# Nanobody substitutions against TadA

The target is the bacterial Flp pilus assembly complex ATPase component TadA.

Target sequence: MVAALRTIMDPSLNIITVEDPVEYFIEGARQVKLNPKLDFEGALRAILRHDPDIVMVGEMRDKTTAEIAIKLANTGHLTLSTLHTNDAPSALSRLFKMGVEPFLIAYSVNIVVAQRLIRKLCTRCRAKVKDLDRVALGKLGLSEQEIDAGTFFRPVGCIDCLKGYKGRVAIHEALYFSRDIRQLILNAGDSINEEALRQMAIDNGMVTLRQRALDLLKTGVTSIDEVTAATSED

Starting nanobody, numbered sequentially rather than by an antibody scheme: QVQLVESGGGLVQSGDSLRLSCTASGRSIILFVMGWYRQAPGKRRELVADIFIEPLINYADSVKGRFTISRDNTKDTVYLQMNSLKPEDTAVYYCNARDLRSGEDYWGKGTQVTVSS

Backbone model:
Amino acid sequence: MVAALRTIMDPSLNIITVEDPVEYFIEGARQVKLNPKLDFEGALRAILRHDPDIVMVGEMRDKTTAEIAIKLANTGHLTLSTLHTNDAPSALSRLFKMGVEPFLIAYSVNIVVAQRLIRKLCTRCRAKVKDLDRVALGKLGLSEQEIDAGTFFRPVGCIDCLKGYKGRVAIHEALYFSRDIRQLILNAGDSINEEALRQMAIDNGMVTLRQRALDLLKTGVTSIDEVTAATSED
Amino acid sequence: QVQLVESGGGLVQSGDSLRLSCTASGRSIILFVMGWYRQAPGKRRELVADIFIEPLINYADSVKGRFTISRDNTKDTVYLQMNSLKPEDTAVYYCNARDLRSGEDYWGKGTQVTVSS
């Protein structure tokens, strides 16, 4: 979240956060801490008085925090928040499980972004894989052509790295709420069909976390084990 | 209100490149997801690419590796660099702006791209 906010930071933008706790200071933003004396109604009134361009609501751990984010989104402000989930479709299931009404999800959410960090192979000591496990690569989703064209590496380990890895890189998937995505959510009943949602998002152009990880794998940035661990079959 | 004007379309041969531009007026595009869609005769309009910020970029499978979307917020302009064009890329290309605050869409009038074999 903080990295995304910094990317769009502009001195002309009025940015307010609502957090519990404030974990990272963001220069140029008003950071409001939620506490027993400042309930969600009080926070909402204070935020709206300032007419912000961007509002960040801290992690949605429960229905109460989610209701704050929804109320802010319904007032036409760009509202950012976070959930602990594996991918973008799973975020919608999480909101369902928290008790957020499907109607409110469908008409208050405009985008869901999932992020993973993948360890990078140490460029000093990584080794080319000679005997590729083509079955394992195929199970991850690589075509035979992609396997033939790719350059695959494995971790080794040296004094400059930790067990063959040095640094991390982020991968993202972005699920935009199209009309058909909203309709699928409205028709979901008590729970969302994540596979149907994922397939519809892919059909609408979403690049999955798995596919982004496979792009890193094919160019030797990361290993098969990292891709498998970071993007397991979900 | 946001008004979108596309430019850069035309007739080219297979393997050529084109660069489309879309300039927005009325409001800054900084809080918008900007995108390119295309519609071939008799087909549904489909996403080509969209961008909010650099790590949040999507491409249709059919254009991945050949097309590149970018934006310049100081000029309120989004670009589509189209390389290695194929006859299948022939379509009217539309600029789209989606306001992340409201979820409202705005569309340009489109620009024709025709790729001959």
């Amino acid at each position: 979240m903080v990295a995304a906010l910094r990317t769009i930071m502009d001195p002309s933008l009025n940015i307010i956060t609502v957090e519990d706790p404030v974990e990272y200071f963001i220069e140029g933003a008003r950071q409001v801490k939620l506490n027993p004396k400042l309930d969600f109604e009080g926070a909402l009134r204070a935020i709206l008085r300032h007419d912000p361009d961007i509002v960040m609501v801290g992690e949605m751990r429960d229905k109460t925090t989610a209701e704050i984010a929804i109320k802010l989104a319904n007032t036409g402000h760009l509202t950012l928040s976070t959930l602990h989930t594996n991918d973008a479709p799973s975020a919608l299931s999480r909101l369902f499980k928290m008790g957020v009404e499907p109607f409110l999800i469908a008409y208050s959410v405009n985008i869901v972004v999932a992020q993973r960090l993948i360890r990078k192979l140490c460029t000093r000591c990584r080794a080319k894989v000679k005997d590729l496990d083509r079955v394992a690569l195929g199970k991850l989703g690589l075509s035979e052509q992609e396997i033939d064209a790719g350059t695959f590496f494995r971790p080794v380990g040296c004094i400059d790295c930790l067990k063959g890895y040095k640094g991390r890189v982020a991968i993202h998937e972005a699920l935009y709420f199209s009309r058909d995505i909203r309709q699928l959510i409205l028709n979901a009943g008590d729970s969302i069909n994540e596979e149907a949602l994922r397939q519809m998002a892919i059909d609408n152009g979403m690049v999955t976390l798995r596919q982004r990880a496979l792009d890193l794998l094919k160019t030797g940035v990361t290993s098969i084990d990292e891709v498998t661990a970071a993007t397991s079959e979900d | 209100q946001v008004q979108l004007v596309e430019s850069g379309g035309g007739l080219v041969q297979s393997g050529d490149s084109l660069r489309l531009s879309c300039t927005a007026s009325g409001r800054s595009i900084i809080l918008f997801v900007m995108g390119w869609y295309r519609q071939a005769p008799g087909k549904r309009r489909e996403l080509v690419a969209d961008i909010f910020i650099e790590p949040l970029i999507n491409y249709a499978d059919s254009v991945k590796g050949r097309f590149t979307i970018s934006r310049d917020n100081t000029k309120d302009t989004v670009y589509l660099q189209m390389n290695s064009l194929k006859p299948e890329d022939t379509a009217v290309y539309y600029c789209n702006a989606r306001d992340l605050r409201s979820g409202e869409d705005y569309w340009g009038k489109g620009t024709q791209v025709t790729v001959s074999s």

All structures and binding effects here are computed, not measured.

## 1. V33P

Binder Val33, in CDR1, rests against target Tyr176. What does V33P do to predicted binding?

Result: The design outperforms the starting nanobody in silico and becomes the current lead. Pro33 keeps the Tyr176 contact. Binder Arg98 replaces Asp50 against that ring and Asn58 reaches target Val207, while binder Phe52 and Arg101 lose target Ile8 and His77, respectively. Proline restricts the backbone, which may seat the loops more favorably.

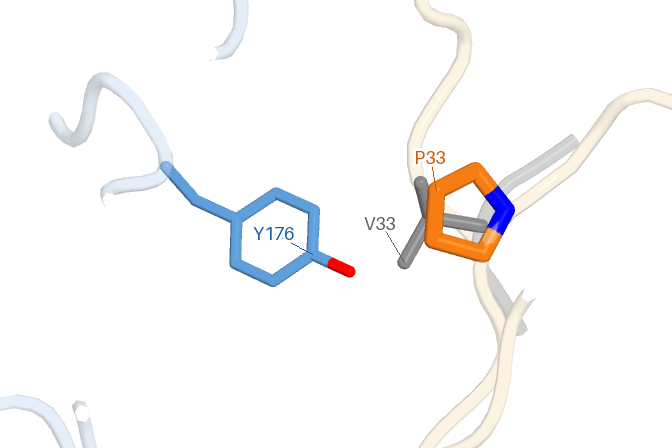
V33P beside target Tyr176, with the old side chain gray, the new one orange and the target blue. Throughout, dashed lines are the polar contacts of just the one model drawn; the text follows the consensus of the predictions, so the two can differ.

## 2. F52L+Y59H+S102K

In the binder's CDR2, Phe52 grazes target Tyr176 and Tyr59 has no consistent partner; in CDR3, Ser102 brushes target Asn110. How does F52L+Y59H+S102K fare?

Result: Predicted binding is greatly reduced. No reliable bound arrangement emerges, and the sparse original contacts do not explain why.

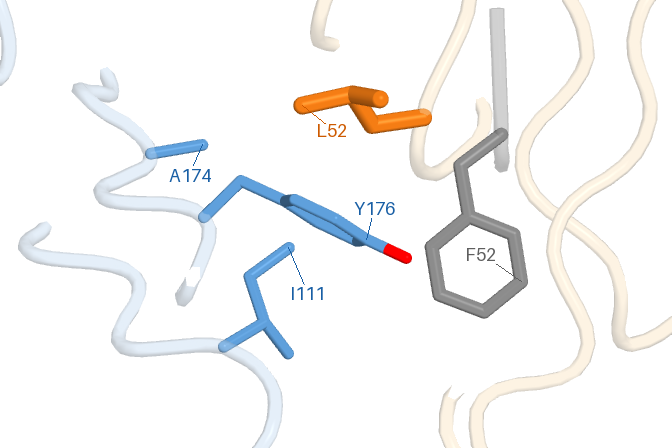
F52L with target Ile111, Ala174 and Tyr176.

## 3. I53Q+Y59A+R98K

Binder Ile53, in CDR2, touches target Ala4 and the helical Thr7 and Ile8. Binder Tyr59 makes no lasting contact, and Arg98, in CDR3, leans on target Tyr176. What follows from I53Q+Y59A+R98K?

Result: The combination is predicted to be beneficial, and all three substitutions carry forward. Gln53 keeps Thr7 and Ile8, Ala59 just reaches target Val207, and Lys98 stays on Tyr176. Binder Arg101 also regains target His77. Glutamine may suit a partly polar helix surface, but no substitution can be credited individually.

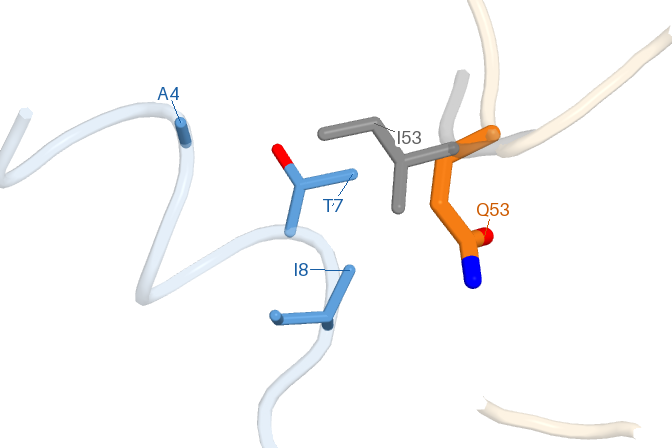
I53Q with target Ala4, Thr7 and Ile8.

## 4. L31R+N58E+G103Q

Binder Leu31, in CDR1, sits on target strand residues Ile54 and Leu78. Asn58, in CDR2, hydrogen-bonds to target Arg212 and the Val207 backbone, while Gly103, in CDR3, skims target Asn110 and Arg182. What is expected of L31R+N58E+G103Q?

Result: It underperforms the current lead in silico by a wide margin and cannot be placed confidently on the target. Arginine's charge may suit the hydrophobic patch poorly, and glutamate lacks asparagine's side-chain hydrogen-bond donor, but the effects are not separated.

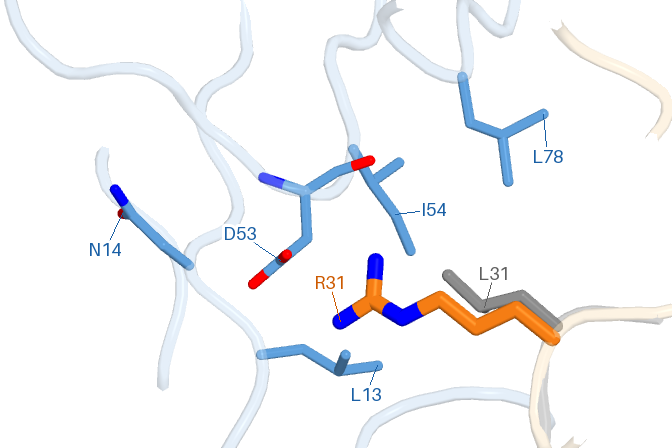
L31R, overlaid on the current lead's pose, with target Leu13, Asn14, Asp53, Ile54 and Leu78.

## 5. I57F

Binder Ile57, in CDR2, hydrogen-bonds through its backbone to target Arg212. How does I57F compare with the current lead?

Result: It is expected to be a much weaker binder. The backbone bond persists, and binder Arg101 even gains a salt bridge to target Asp53, so the contacts do not account for the loss.

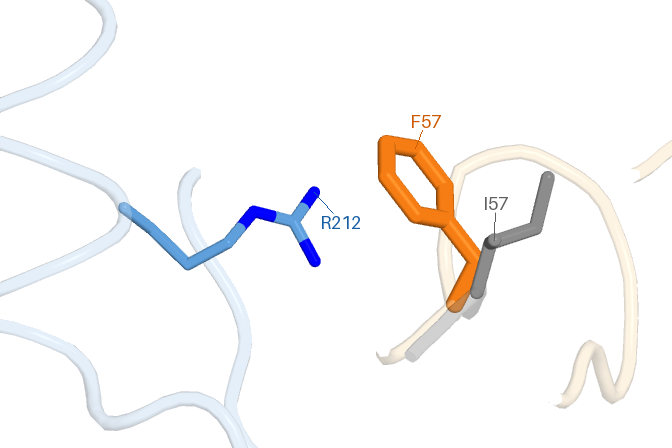
I57F with target Arg212.

## 6. A59I+L100Q

Binder Ala59 lightly touches target Val207. Leu100, in CDR3, lies against target Asn110 and Ile111, with a backbone hydrogen bond to Asn110. What does A59I+L100Q do?

Result: The pair is predicted to be strongly deleterious, leaving no dependable model of the complex. A polar amide may be a poor partner for Ile111, though added bulk at binder position 59 could also contribute.

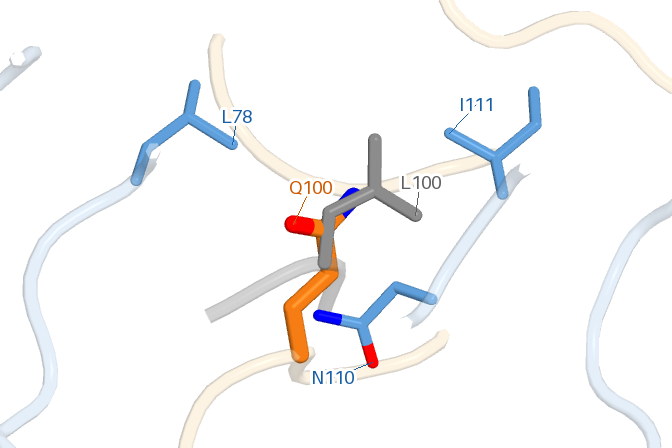
L100Q with target Leu78, Asn110 and Ile111.

## 7. F32Y

Binder Phe32, in CDR1, has no persistent target contact. What happens when F32Y adds a hydroxyl to its ring?

Result: Predicted binding is essentially unchanged, and the current lead stays. Tyr32 also finds no steady partner, which probably explains the tolerance.

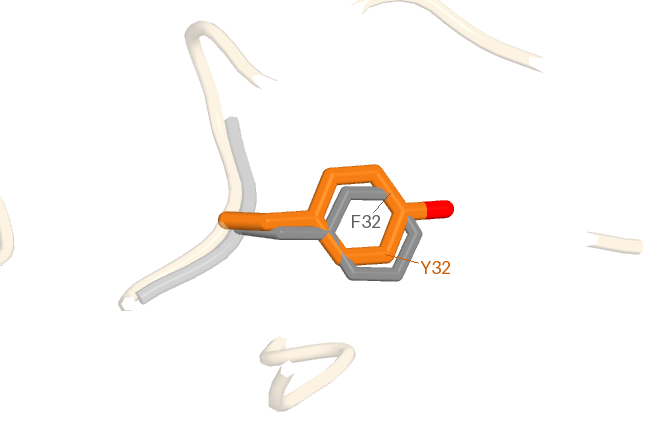
F32Y, with no target residue near enough to draw.

## 8. N58Y

Binder Asn58 nestles against target Val207, hydrogen-bonding to its backbone and to target Arg212. How does N58Y, exchanging an amide for a phenol, perform?

Result: In silico, the design greatly underperforms the current lead. Its position on the target is uncertain; the rigid ring is plausibly too bulky to fit where the amide sits.

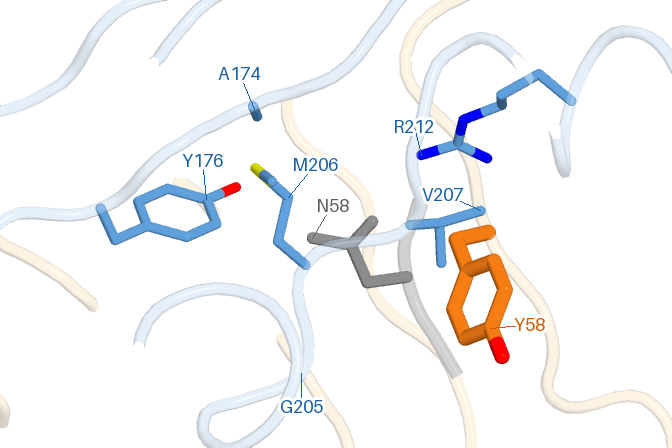
N58Y with target Ala174, Tyr176, Gly205, Met206, Val207 and Arg212.

## 9. F32Y+N58Q

Binder Phe32 lacks a regular partner, whereas Asn58 bonds to target Arg212 and the Val207 backbone. What is the effect of F32Y+N58Q?

Result: Predicted binding is greatly improved, and both substitutions enter the current lead. Tyr32 still makes no steady contact. Gln58 gives up the Arg212 bond but keeps its packing and hydrogen bond with Val207, and adds packing against target Met206. Since F32Y alone is predicted to be neutral, N58Q is the likely source of the gain. Its extra methylene may let it lie along this target loop while retaining an amide.

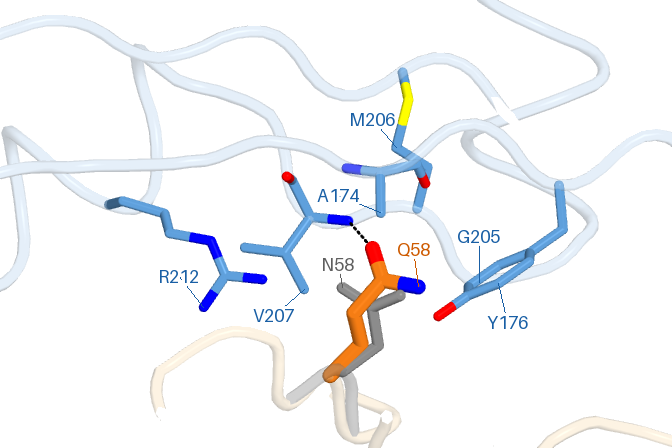
N58Q with target Ala174, Tyr176, Gly205, Met206, Val207 and Arg212.

## 10. L100V

Binder Leu100 contacts target Asn110 and Ile111, and its backbone bonds to Asn110. What comes of L100V, a swap between aliphatic side chains?

Result: A much weaker binder is expected, with no convincing bound orientation. Valine is shorter and branches nearer the backbone, so the site seems to need leucine's reach and shape as well as its hydrophobicity.

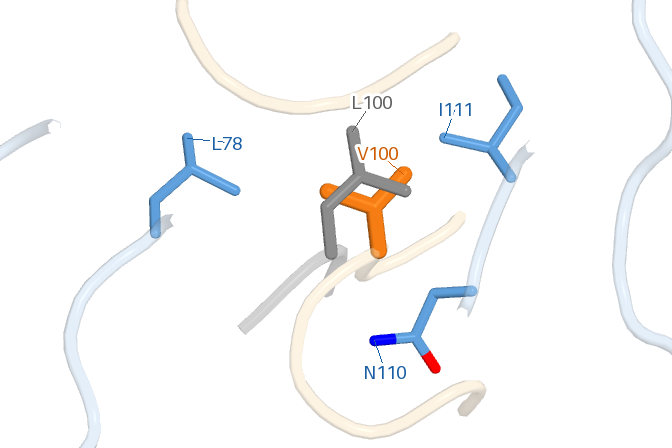
L100V with target Leu78, Asn110 and Ile111.

## 11. L56I+Q58H

In CDR2, binder Leu56 covers target strand residues Val113 and His172, while Gln58 engages target Met206 and Val207. How does L56I+Q58H fare?

Result: Predicted binding is sharply reduced, and the complex cannot be modelled with confidence. Isoleucine's different branching may spoil the packing, or histidine's ring may miss glutamine's hydrogen bond.

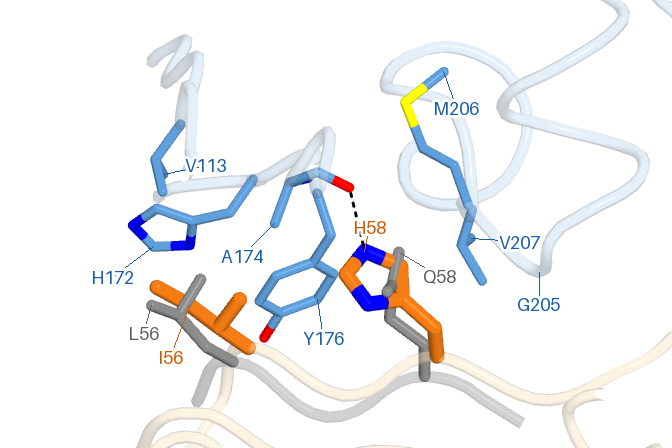
L56I+Q58H with target Val113, His172, Ala174, Tyr176, Gly205, Met206 and Val207.

## 12. P33V+Q58F+L100N

Binder Pro33 meets target Tyr176, Gln58 meets target Met206 and Val207, and Leu100 meets target Asn110 and Ile111. What does P33V+Q58F+L100N do across the three CDRs?

Result: Together these substitutions are predicted to be highly deleterious. No trustworthy placement emerges. Each is suspect: Val33 undoes design 1, Phe58 puts a ring where design 8 does, and Asn100 removes hydrophobic surface.

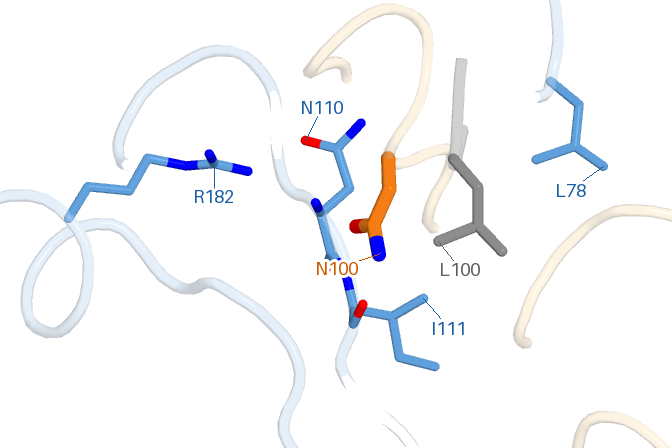
L100N, overlaid on the current lead's pose, with target Leu78, Asn110, Ile111 and Arg182.

## 13. Q58N+K98R

Binder Gln58 lies along target Met206 and Val207, and Lys98 against target Tyr176. What happens when Q58N+K98R restores both starting residues?

Result: The design underperforms heavily in silico. Yet Asn58 touches target Gly205 and Met206 and hydrogen-bonds to Arg212 and the backbones of Ala174 and Val207, while Arg98 keeps Tyr176. These contacts do not explain the drop, although it agrees with the preference for glutamine inferred from design 9. Extra modelled hydrogen bonds need not mean a better design.

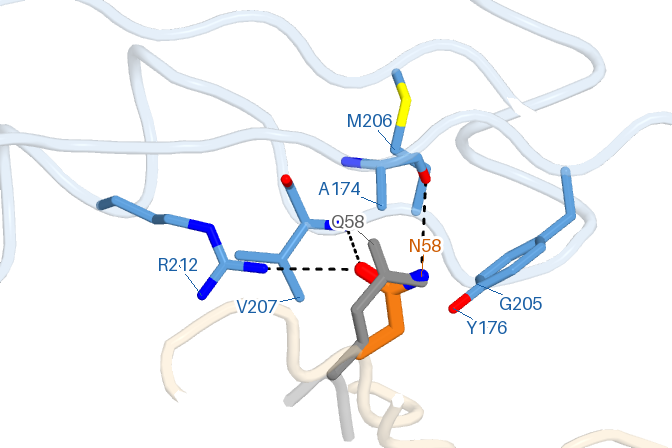
Q58N with target Ala174, Tyr176, Gly205, Met206, Val207 and Arg212.

## 14. L31N+F52M

Binder Leu31 spans target Ile54 and Leu78, and Phe52 grazes target Tyr176. What is expected of L31N+F52M?

Result: This design is expected to be a far weaker binder than the current lead. Asn31 keeps Leu78 but loses Ile54, and Met52 only brushes target Ile111, Val113 and Tyr176. Poorer coverage of the hydrophobic patch is a plausible cause, though L31N is not tested alone.

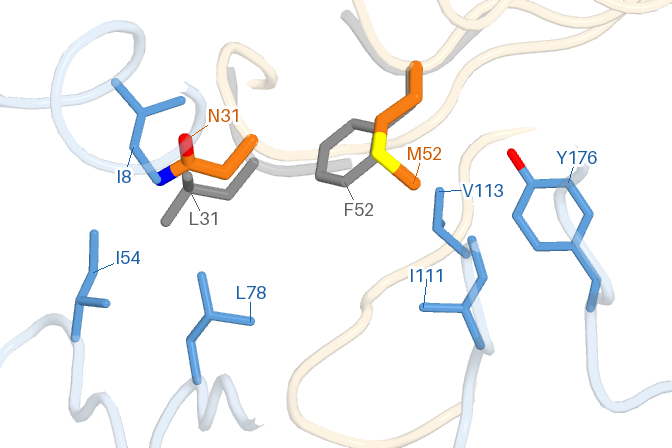
L31N+F52M with target Ile8, Ile54, Leu78, Ile111, Val113 and Tyr176.

## 15. Q53F+Q58N+A59Y

Within the binder's CDR2, Gln53 touches target Thr7 and Ile8, Gln58 holds target Met206 and Val207, and Ala59 skims Val207. How does Q53F+Q58N+A59Y compare?

Result: Predicted binding is much reduced. Phe53 keeps the helix contacts, and Tyr59 has no stable partner. Asn58 touches Val207 and bonds to target Arg212, but lacks the Met206 contact and the Val207 backbone bond. Sharing Q58N with design 13 implicates that substitution without isolating it.

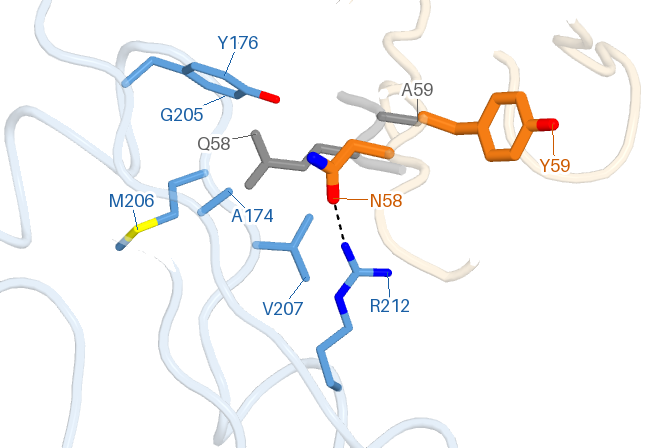
Q58N+A59Y with target Ala174, Tyr176, Gly205, Met206, Val207 and Arg212.

## 16. L100Q+R101V

In CDR3, binder Leu100 rests on target Asn110 and Ile111, and Arg101 stretches across target Gly76, His77 and Leu78. What follows from L100Q+R101V?

Result: The pair is predicted to be severely deleterious, and no binding mode is well supported. Gln100 may again mismatch Ile111, and valine probably cannot span the surface that arginine covers.

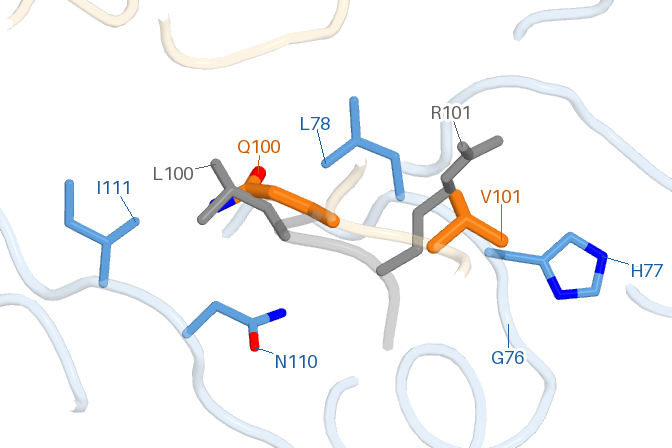
L100Q+R101V with target Gly76, His77, Leu78, Asn110 and Ile111.

## 17. L31Q+K98V+S102G

Binder Leu31 contacts target Ile54 and Leu78, Lys98 leans on target Tyr176, and Ser102 just reaches target Asn110. How does L31Q+K98V+S102G perform?

Result: It greatly underperforms the current lead in silico, with no reliable fit to the target. Polarity at position 31, shorter reach at 98 or added flexibility at 102 could each contribute.

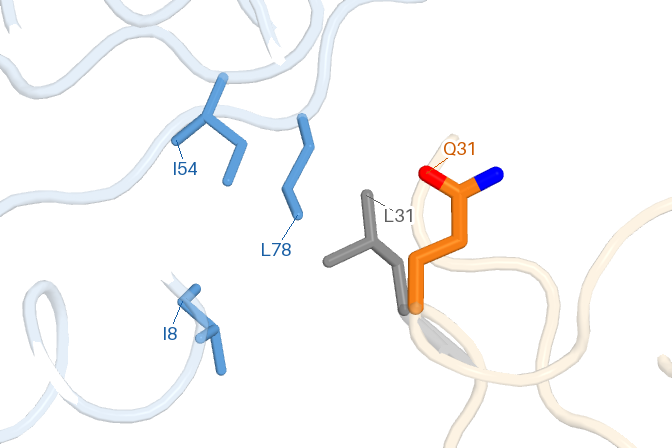
L31Q, overlaid on the current lead's pose, with target Ile8, Ile54 and Leu78.

## What TadA wants from a binder

The best design overall is design 9, carrying F32Y+V33P+I53Q+N58Q+Y59A+R98K. It is expected to be a much stronger binder than the starting nanobody, and its interface is modelled with moderate confidence.

Its sequence: QVQLVESGGGLVQSGDSLRLSCTASGRSIILYPMGWYRQAPGKRRELVADIFQEPLIQAADSVKGRFTISRDNTKDTVYLQMNSLKPEDTAVYYCNAKDLRSGEDYWGKGTQVTVSS

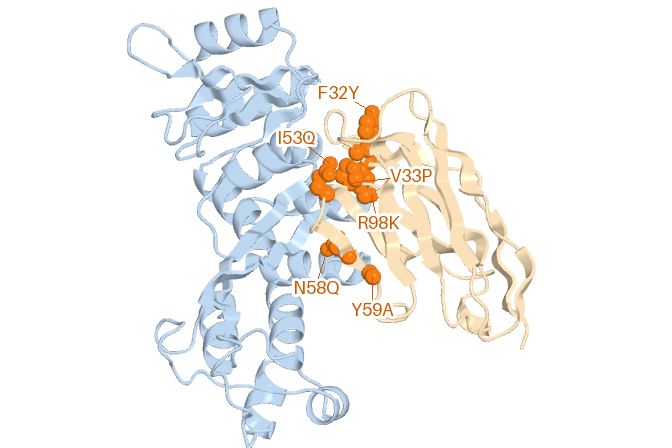
The whole final complex, with the target pale blue, the binder pale orange and side chains that differ from the start as orange spheres.

The predictions most clearly favor proline at binder position 33, against target Tyr176, and glutamine at 58, whose length and amide appear to suit target Met206 and the Val207 backbone. They also favor keeping the binder's hydrophobic leucines: Leu100 on target Asn110 and Ile111, Leu31 on Ile54 and Leu78, and Leu56 on Val113 and His172. Of these leucines, only Leu100 is tested alone.

Long polar side chains supply further modelled packing: binder Gln53 on target Thr7 and Ile8, Lys98 on Tyr176, and Arg101 on Gly76 through Leu78. The backbone of binder Ile57 bonds to target Arg212. Binder Leu47 and Pro55 touch target Gly205 and His172, respectively, and binder Lys64 forms a salt bridge with target Asp215, but these three are never varied.

The predictions argue against tyrosine at binder position 58, phenylalanine at 57 and valine at 100. Less directly, the combined substitutions discourage polar or charged residues at 31, amides at 100, and other rings, glutamate or a return to asparagine at 58.